# Interface substitutions in a minibinder against putative peroxiredoxin bcp

The target was the putative peroxiredoxin bcp.

Target sequence: MNPLSVGNQAPAFTLLNQQEKFVSLSDFRGKKVLIYFYPKALTPGCTTQACGLRDSKSELDVLGLVVLGISPDAPKKLAQFIEKKELNFTLLSDPDHQVAEQFGVWGEKKFMGRTYDGIHRISFLINESGTIMQVFDKFKIKDHHQMIIDYLRSL

Starting binder: GEPFHFEVLFVLDIALEIGFSQAERRRFYDFLREQVKARPQYRGRLEAVREALESGDAQRFFDAFAGFMYQAEGDESFLRAFKKEFQ

Here is the predicted structure of the unmutated complex.
């Protein structure tokens, strides 16, 4: 696992959203974009993270931020996640983890004696020109949304 | 504090990501049973978690488990015991 760094050009991608419509990163040129990777919809931690962003949406909109959440879940599961948790931003389906690999966030994880490959919970802030301007790889789940707000306000 | 929520949420997300078996989920239930053995006020809440375990539905079980742990929020002895058992 080797996450991309500040200054790298964000890889291009096109993925299906929760409504099975194609979304490309290039659709958002001219805007700041948060891409946050999470392992699995409707799990308690991923729910806490998503709800924090949901509750911050009006403030993030004022700061000019587009939010894209990416996980291996199928579009139907993402639609359920949005419906059940009343999420108000776009979720994208990366079922073969190709985009996660391009961003360098797919890799070995260890837990209670098991080794498996999976998504590392890492977020990227991408500027208006498509360049990675910040990487968020160390945070408590409950603090994720506030950390992003604080960073944006410091600019 | 939220250290309790962070460490519990992390463990539960991984358990669901990996697809813990019924036997592995029972280990989480047994942990709760041992922690609340001397606290009969939690018995009804423990039964709800047992019912979720017996359903065989991993999502239902870990939702019920998380709900129980949120009600024990601020109990540092639960958090320390959880860390010892699962980390």
């Amino acid at each position: 696992m080797n996450p991309l760094s500040v200054g790298n050009q964000a890889p291009a991608f096109t993925l299906l959203n929760q409504q099975e419509k194609f979304v490309s990163l290039s659709d958002f040129r001219g805007k700041k974009v948060l891409i946050y990777f999470y392992p699995k919809a409707l799990t308690p931690g991923c729910t806490t993270q998503a709800c924090g962003l949901r509750d911050s949406k009006s403030e993030l909109d004022v700061l000019g931020l587009v939010v894209l959440g990416i996980s291996p879940d199928a579009p139907k599961k993402l639609a359920q996640f949005i419906e059940k948790k009343e999420l108000n931003f776009t979720l994208l389906s990366d079922p073969d983890h190709q985009v996660a690999e391009q961003f360098g966030v797919w890799g070995e994880k260890k837990f209670m004696g098991r080794t498996y490959d999976g998504i590392h919970r890492i977020s990227f802030l991408i500027n208006e020109s498509g360049t990675i301007m910040q990487v968020f790889d160390k945070f408590k789940i409950k603090d994720h949304h506030q950390m992003i707000i604080d960073y944006l306000r410091s600019l | 504090g939220e250290p309790f929520h962070f460490e519990v949420l992390f463990v539960l997300d991984i358990a669901l990501e990996i697809g813990f078996s019924q036997a592995e989920r029972r280990r989480f239930y047994d942990f709760l049973r041992e922690q609340v053995k001397a606290r009969p006020q939690y018995r009804g809440r423990l039964e709800a978690v047992r019912e979720a375990l017996e359903s065989g539905d991993a999502q239902r079980f870990f939702d019920a488990f998380a709900g129980f742990m949120y009600q024990a929020e601020g109990d540092e002895s639960f958090l320390r015991a959880f860390k010892k058992e699962f980390q």

Every structure described here, and every gain, loss or tie in binding, is a computational estimate rather than a measurement.

## The acidic side chains of helix 1

The first candidate, E17->D, lowered predicted binding relative to the starting design, which served as the baseline. On binder helix 1, E17 had formed a salt bridge with target K109 and both hydrogen-bonded to and rested against target Y116. The variant could not be placed reliably on the target. Aspartate keeps the charge but is one methylene shorter, so reach probably mattered.

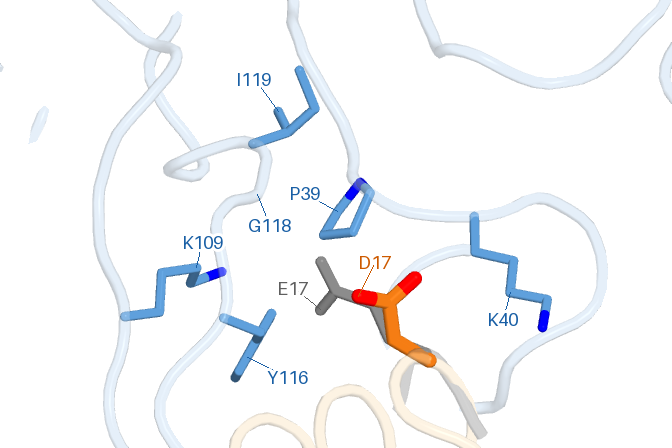
E17->D, with the old side chain in gray, the new one in orange, and target residues including K109 and Y116 in blue. Here and below, any dashes link polar atoms that lie close in one sampled model; the text goes by what most predictions agree on, which may be fewer bonds.

With E17->Q, F20->D and Q59->H, the binder was expected to bind far less avidly than the baseline. The set neutralized position 17, put a charge where loop residue F20 had lain against target F111 and R114, and replaced a helix 4 glutamine that hydrogen-bonded to the backbone of target L42. No dependable complex emerged, and the effects could not be separated.

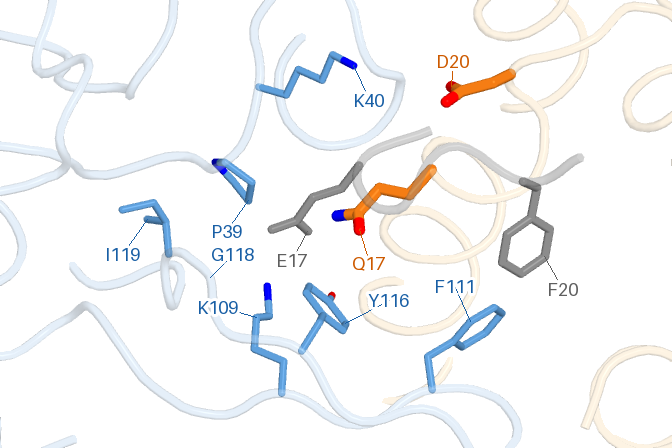
E17->Q and F20->D near target K109, F111 and Y116.

With D13->Q, modelled binding came out far weaker than the baseline's. Binder D13 had hydrogen-bonded to target T43 and the backbone of G45 and C46, while pairing with target R121. The variant's placement was uncertain, but a longer, neutral amide seemed a poor match for a site so well suited to a compact anion.

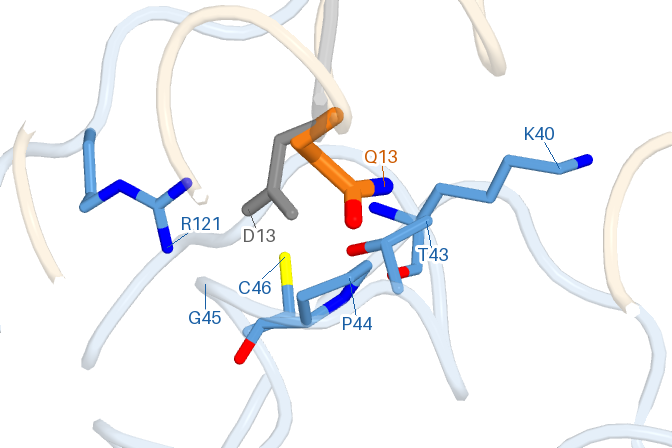
D13->Q laid onto the earlier design's pose, with target T43, G45, C46 and R121.

For D13->E, I14->M and E24->D together, computed affinity was sharply down. Binder I14 had touched target F111, and E24, on helix 2, had formed a salt bridge with target R114. All charges were preserved, which pointed to length or shape, but without a trustworthy pose or separate variants I could not assign the loss.

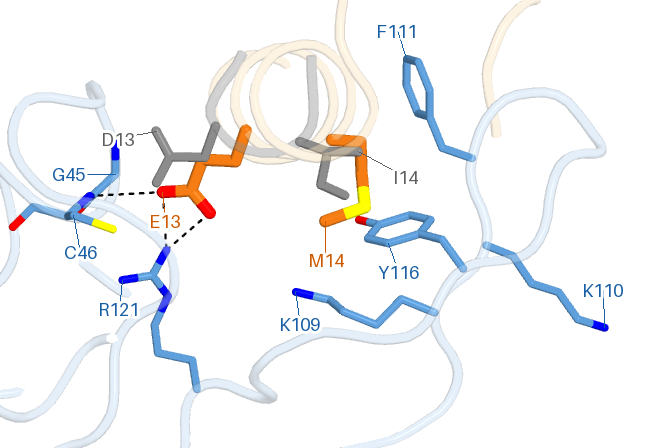
D13->E and I14->M beside target G45, C46, F111 and R121.

My reading of the prediction for E17->R was a probable large loss of affinity. The model gave no convincing complex, though a cation in place of target K109's acidic partner would presumably be repelled. Taken with E17->D, this suggested that the position needed both negative charge and length.

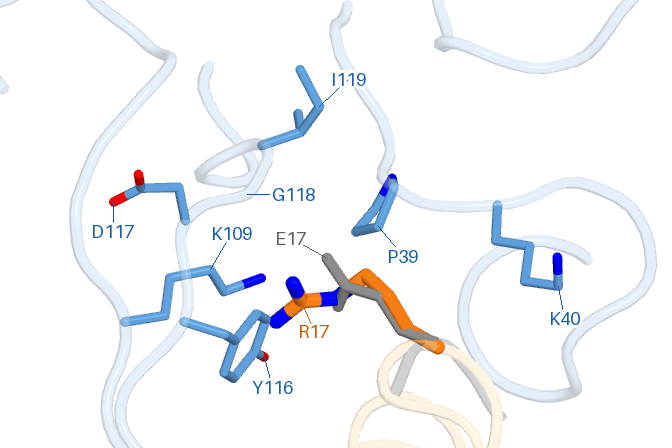
E17->R superposed on the earlier design's pose, near target P39, K109 and Y116.

## The start of helix 1 and the neighboring loops

The V11->T candidate behaved in the model much like the baseline. Binder V11 had leaned on target F111, and threonine did the same. The two have nearly the same branched shape, which apparently sufficed despite the added hydroxyl. Valine stayed.

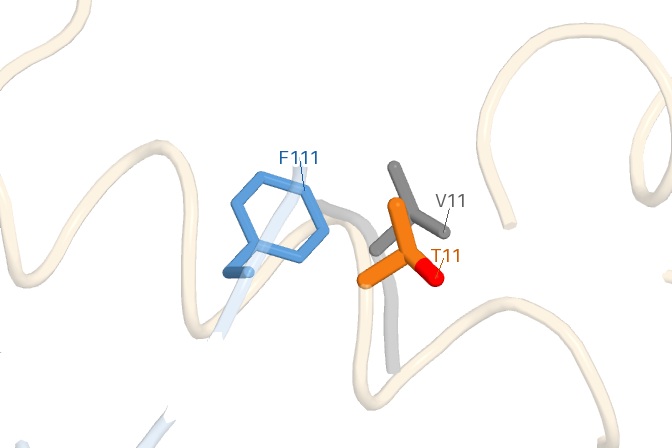
V11->T next to target F111.

Putting L9->Y, D13->I and E24->D on the binder sent predicted binding far below the baseline. L9 had fitted against the target helix bearing P44, G45 and T48. The set added bulk there, removed the carboxylate facing target R121 and shortened the acid facing target R114. No reliable pose resulted; the earlier D13->Q made position 13 a suspect, but nothing here isolated it.

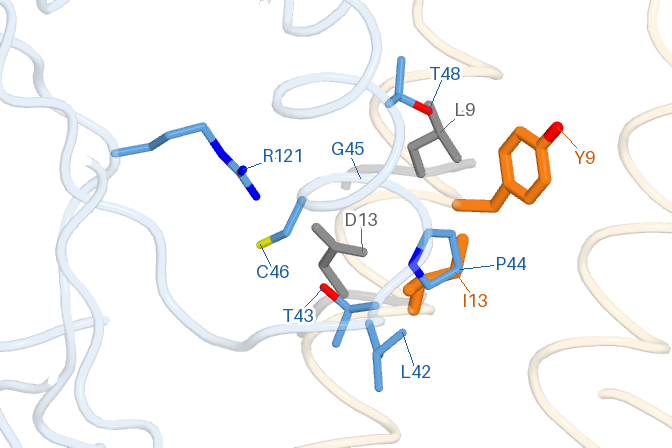
D13->I and L9->Y laid onto the earlier design's pose, with target P44, G45, T48 and R121.

With F10->E, the binder was predicted to hold the target far more avidly. F10 had made no consistent target contact, whereas the glutamate lay against target I141. Nearby, binder E7 gained contact with target K140 and a hydrogen bond to the I141 backbone. Binder F6 reached target F111, while binder E2 and I18 left target K142 and F111, respectively. An acid near target R121 and K140 plausibly suited this basic patch better than a phenyl ring. This became the baseline.

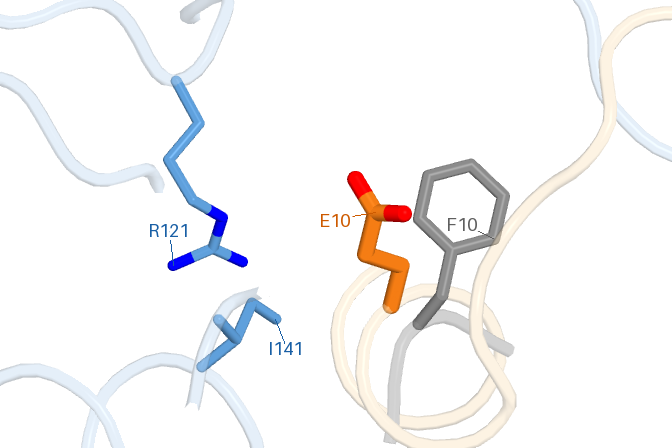
F10->E with target R121 and I141.

With E7->D, I14->Q and F20->L, computed binding came out stronger again, and all three were carried forward. In the binder's opening loop, D7 kept the hydrogen bond to the backbone of target I141. Q14 stayed on target F111 and added hydrogen bonds to target Y116 and the K110 backbone. L20 retained target F111 but gave up M112 and R114.

Elsewhere, binder E10 gained a salt bridge with target R121, and binder A15 and I18 settled against target F111 as F6 left it. Binder Y70 lost a hydrogen bond to target T48. No single substitution could take the credit.

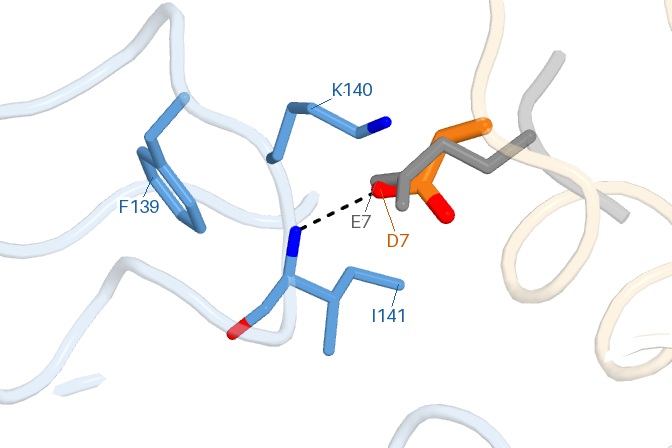
E7->D beside target F139, K140 and I141.

## Around target F111, P44 and R121

For Q14->A, predicted affinity was level with the new baseline, which was kept. Alanine still touched target F111 but lost the hydrogen bonds to target K110 and Y116. Those bonds apparently added little, perhaps because they only replaced bonds to water.

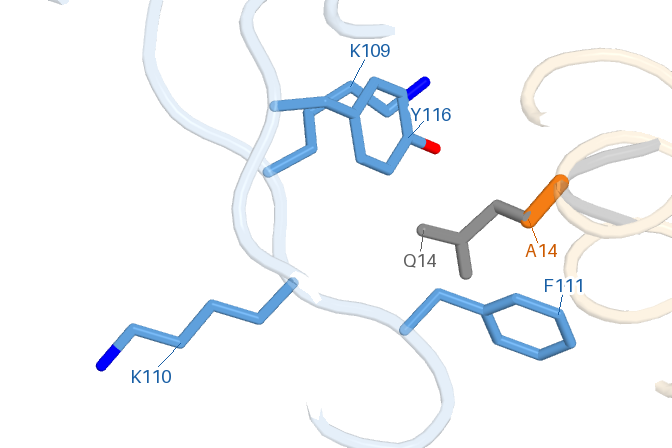
Q14->A among target K109, K110, F111 and Y116.

I read the computed result for L9->T, L20->D and D63->W as a probable steep fall in affinity. The smaller T9 kept target P44 and I141 but lost G45 and T48. D20 left target F111 and only grazed R114. On helix 4, D63 had merely brushed target L42 and P44, and tryptophan found no lasting contact. Lost hydrophobic packing seemed a likely cause, though its share at each position was unknown.

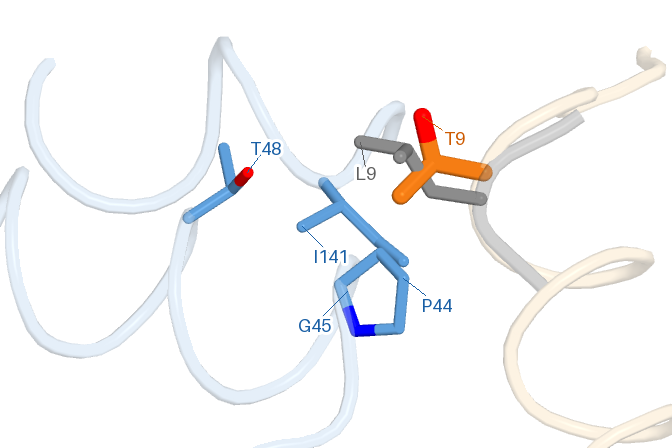
L9->T with target P44, G45, T48 and I141.

The E10->D candidate was modelled as equivalent to the baseline and was not adopted. Aspartate kept the salt bridge with target R121 but no longer touched I141, while binder Q14 picked up target K109. Charge therefore seemed to count for more than length here, unlike at position 17.

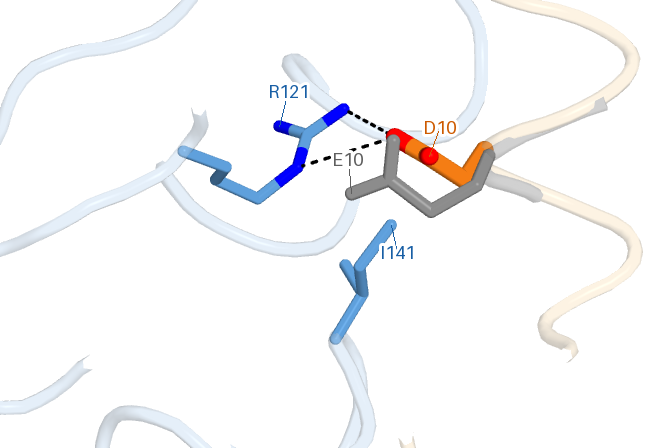
E10->D near target R121 and I141.

D7->F, D13->S and Q59->I on the binder brought predicted binding down greatly. F7 lost the hold on target I141. S13 still hydrogen-bonded to target T43 and the G45 backbone, but not to C46, and the R121 salt bridge was gone. I59 could not maintain the hydrogen bond to target L42. Binder L9 also left target G45, and binder R27 gained contact with target M112 as F86 lost it. The stripped polar contacts together offered a plausible explanation.

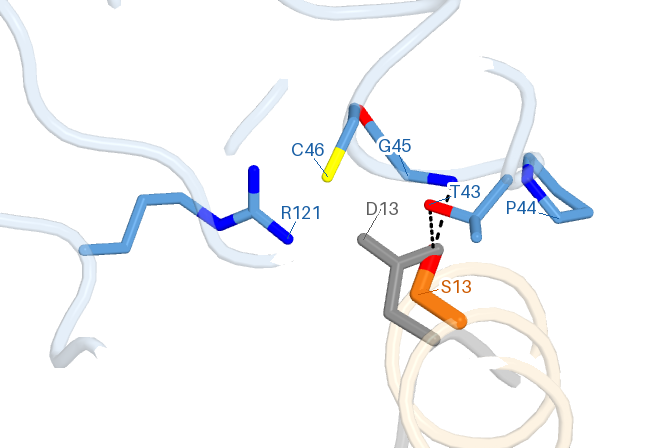
D13->S beside target T43, G45, C46 and R121.

With Q14->E, the binder was expected to bind much as before, so glutamine stayed. Glutamate remained against target F111 without the hydrogen bonds to K110 and Y116, and binder I18 gained a backbone hydrogen bond to target R114. As with alanine, the amide looked dispensable.

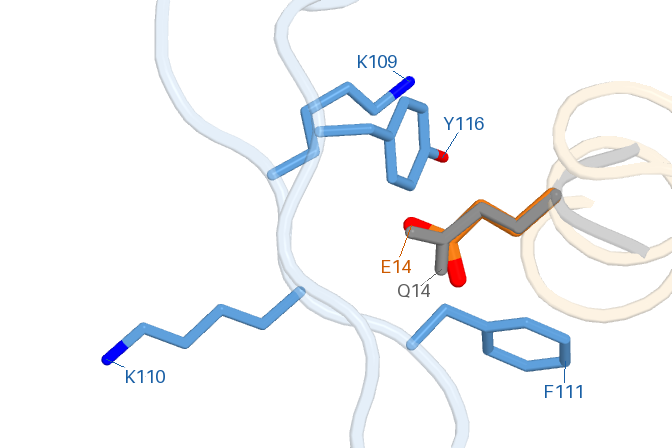
Q14->E with target K109, K110, F111 and Y116.

## The opening loop and helix 2

With F6->V, computed binding came out about equal to the baseline, which stood. In the binder's opening loop, F6 had only skimmed target K140, and valine made no persistent contact, so there was presumably little to lose. Binder R27 meanwhile came to rest on target M112.

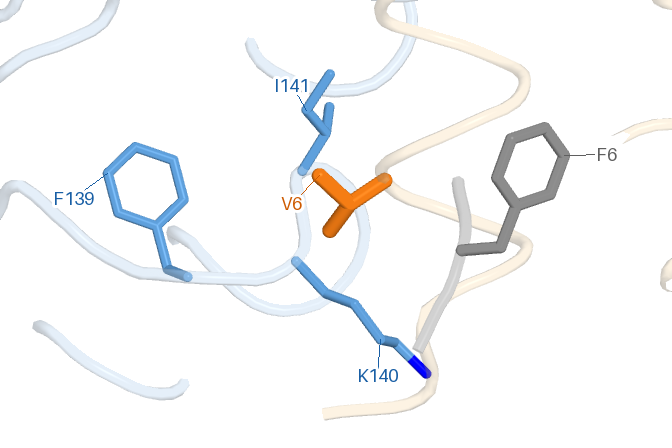
F6->V near target F139, K140 and I141, with the old binder laid onto the new pose.

For F28->L, predicted affinity was up, and this candidate became the baseline. Both side chains, on helix 2, contacted target M112. Binder D7 gained contact with target K140, I18 a backbone hydrogen bond to target R114, and R27 contact with M112, while binder A15 left target F111. The smaller leucine may have let the helix settle better. However, the I18 and R27 contacts had each appeared in a neutral candidate, so the contacts did not fully explain the gain.

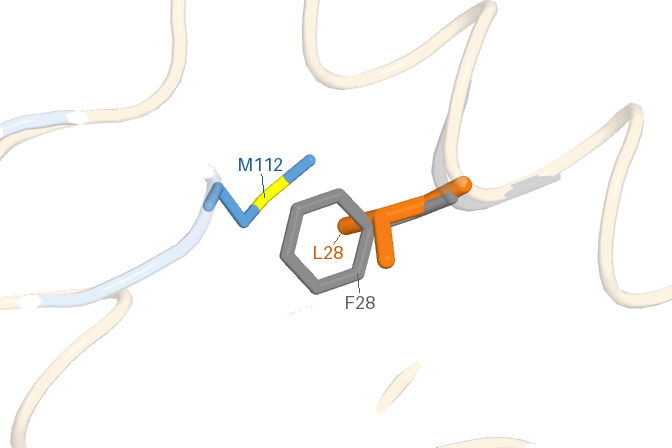
F28->L beside target M112, with the old binder laid onto the new pose.

## The target-facing side of helix 1

I took the prediction for L9->S as a probable loss of affinity. Leucine had spanned target P44, G45, T48 and I141, whereas serine reached only P44. Binder F6 and D7 also lost their contacts with target K140, and binder L16 its backbone hydrogen bond to target K40. A small polar side chain apparently could not cover this surface.

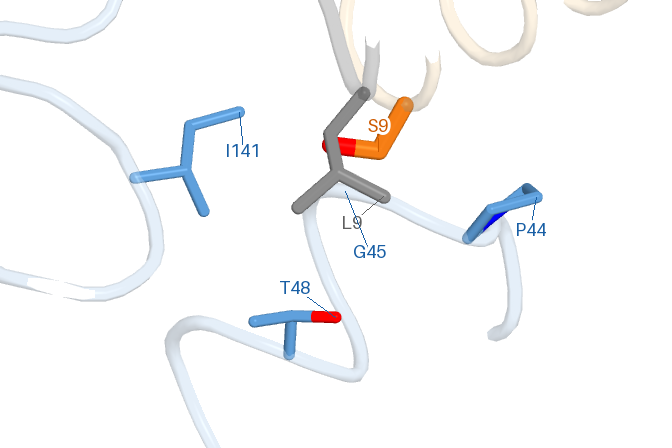
L9->S facing target P44, G45, T48 and I141.

The Q14->R candidate behaved computationally like the baseline and was not kept. Arginine preserved the contact with target F111 and the hydrogen bond to the K110 backbone, but lost the one to Y116. It also lay against target K109, bringing like charges close at no evident net cost.

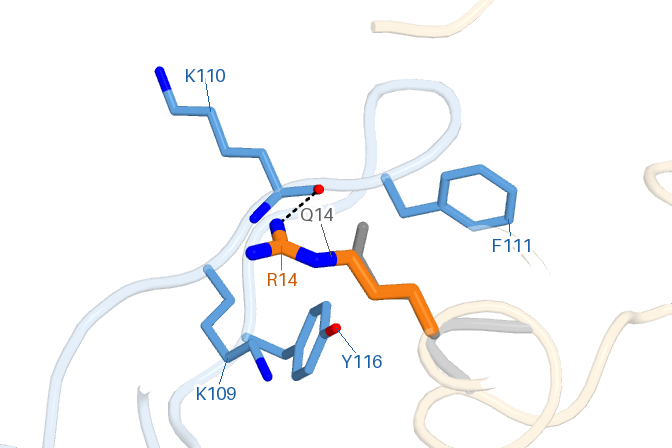
Q14->R among target K109, K110, F111 and Y116.

## The interface as a whole

The best design carried E7->D, F10->E, I14->Q, F20->L and F28->L. It was predicted to bind far better than the start, with a confidently modelled interface.

Final binder: GEPFHFDVLEVLDQALEIGLSQAERRRLYDFLREQVKARPQYRGRLEAVREALESGDAQRFFDAFAGFMYQAEGDESFLRAFKKEFQ

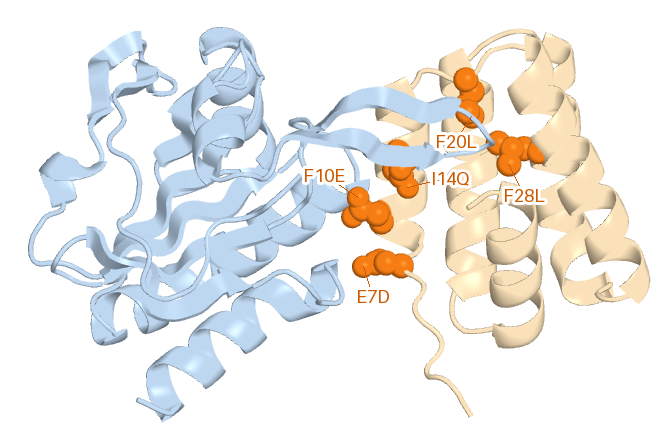
The final complex, with the target in pale blue, the binder in pale orange and side chains that differ from the start as orange spheres.

The predictions favored a binder with well-placed acids along helix 1. Position 13 called for aspartate, facing target T43, G45, C46 and R121, and position 17 for glutamate, reaching target K109 and Y116. At position 10, either acid served to pair with target R121.

Around these acids, the models preferred leucine at position 9, against the target's P44 helix, and leucine over phenylalanine at 28, beside target M112. Binder D7, L20 and E24 belonged to the best design, but were only ever varied in combination. Positions 6, 11 and 14 looked tolerant of the single substitutions tried.

The changes to avoid, on these predictions, were replacing D13, shortening E17 or reversing its charge, and putting a small polar residue at position 9. Aspartate at position 20 was also suspect, though it was never tested alone.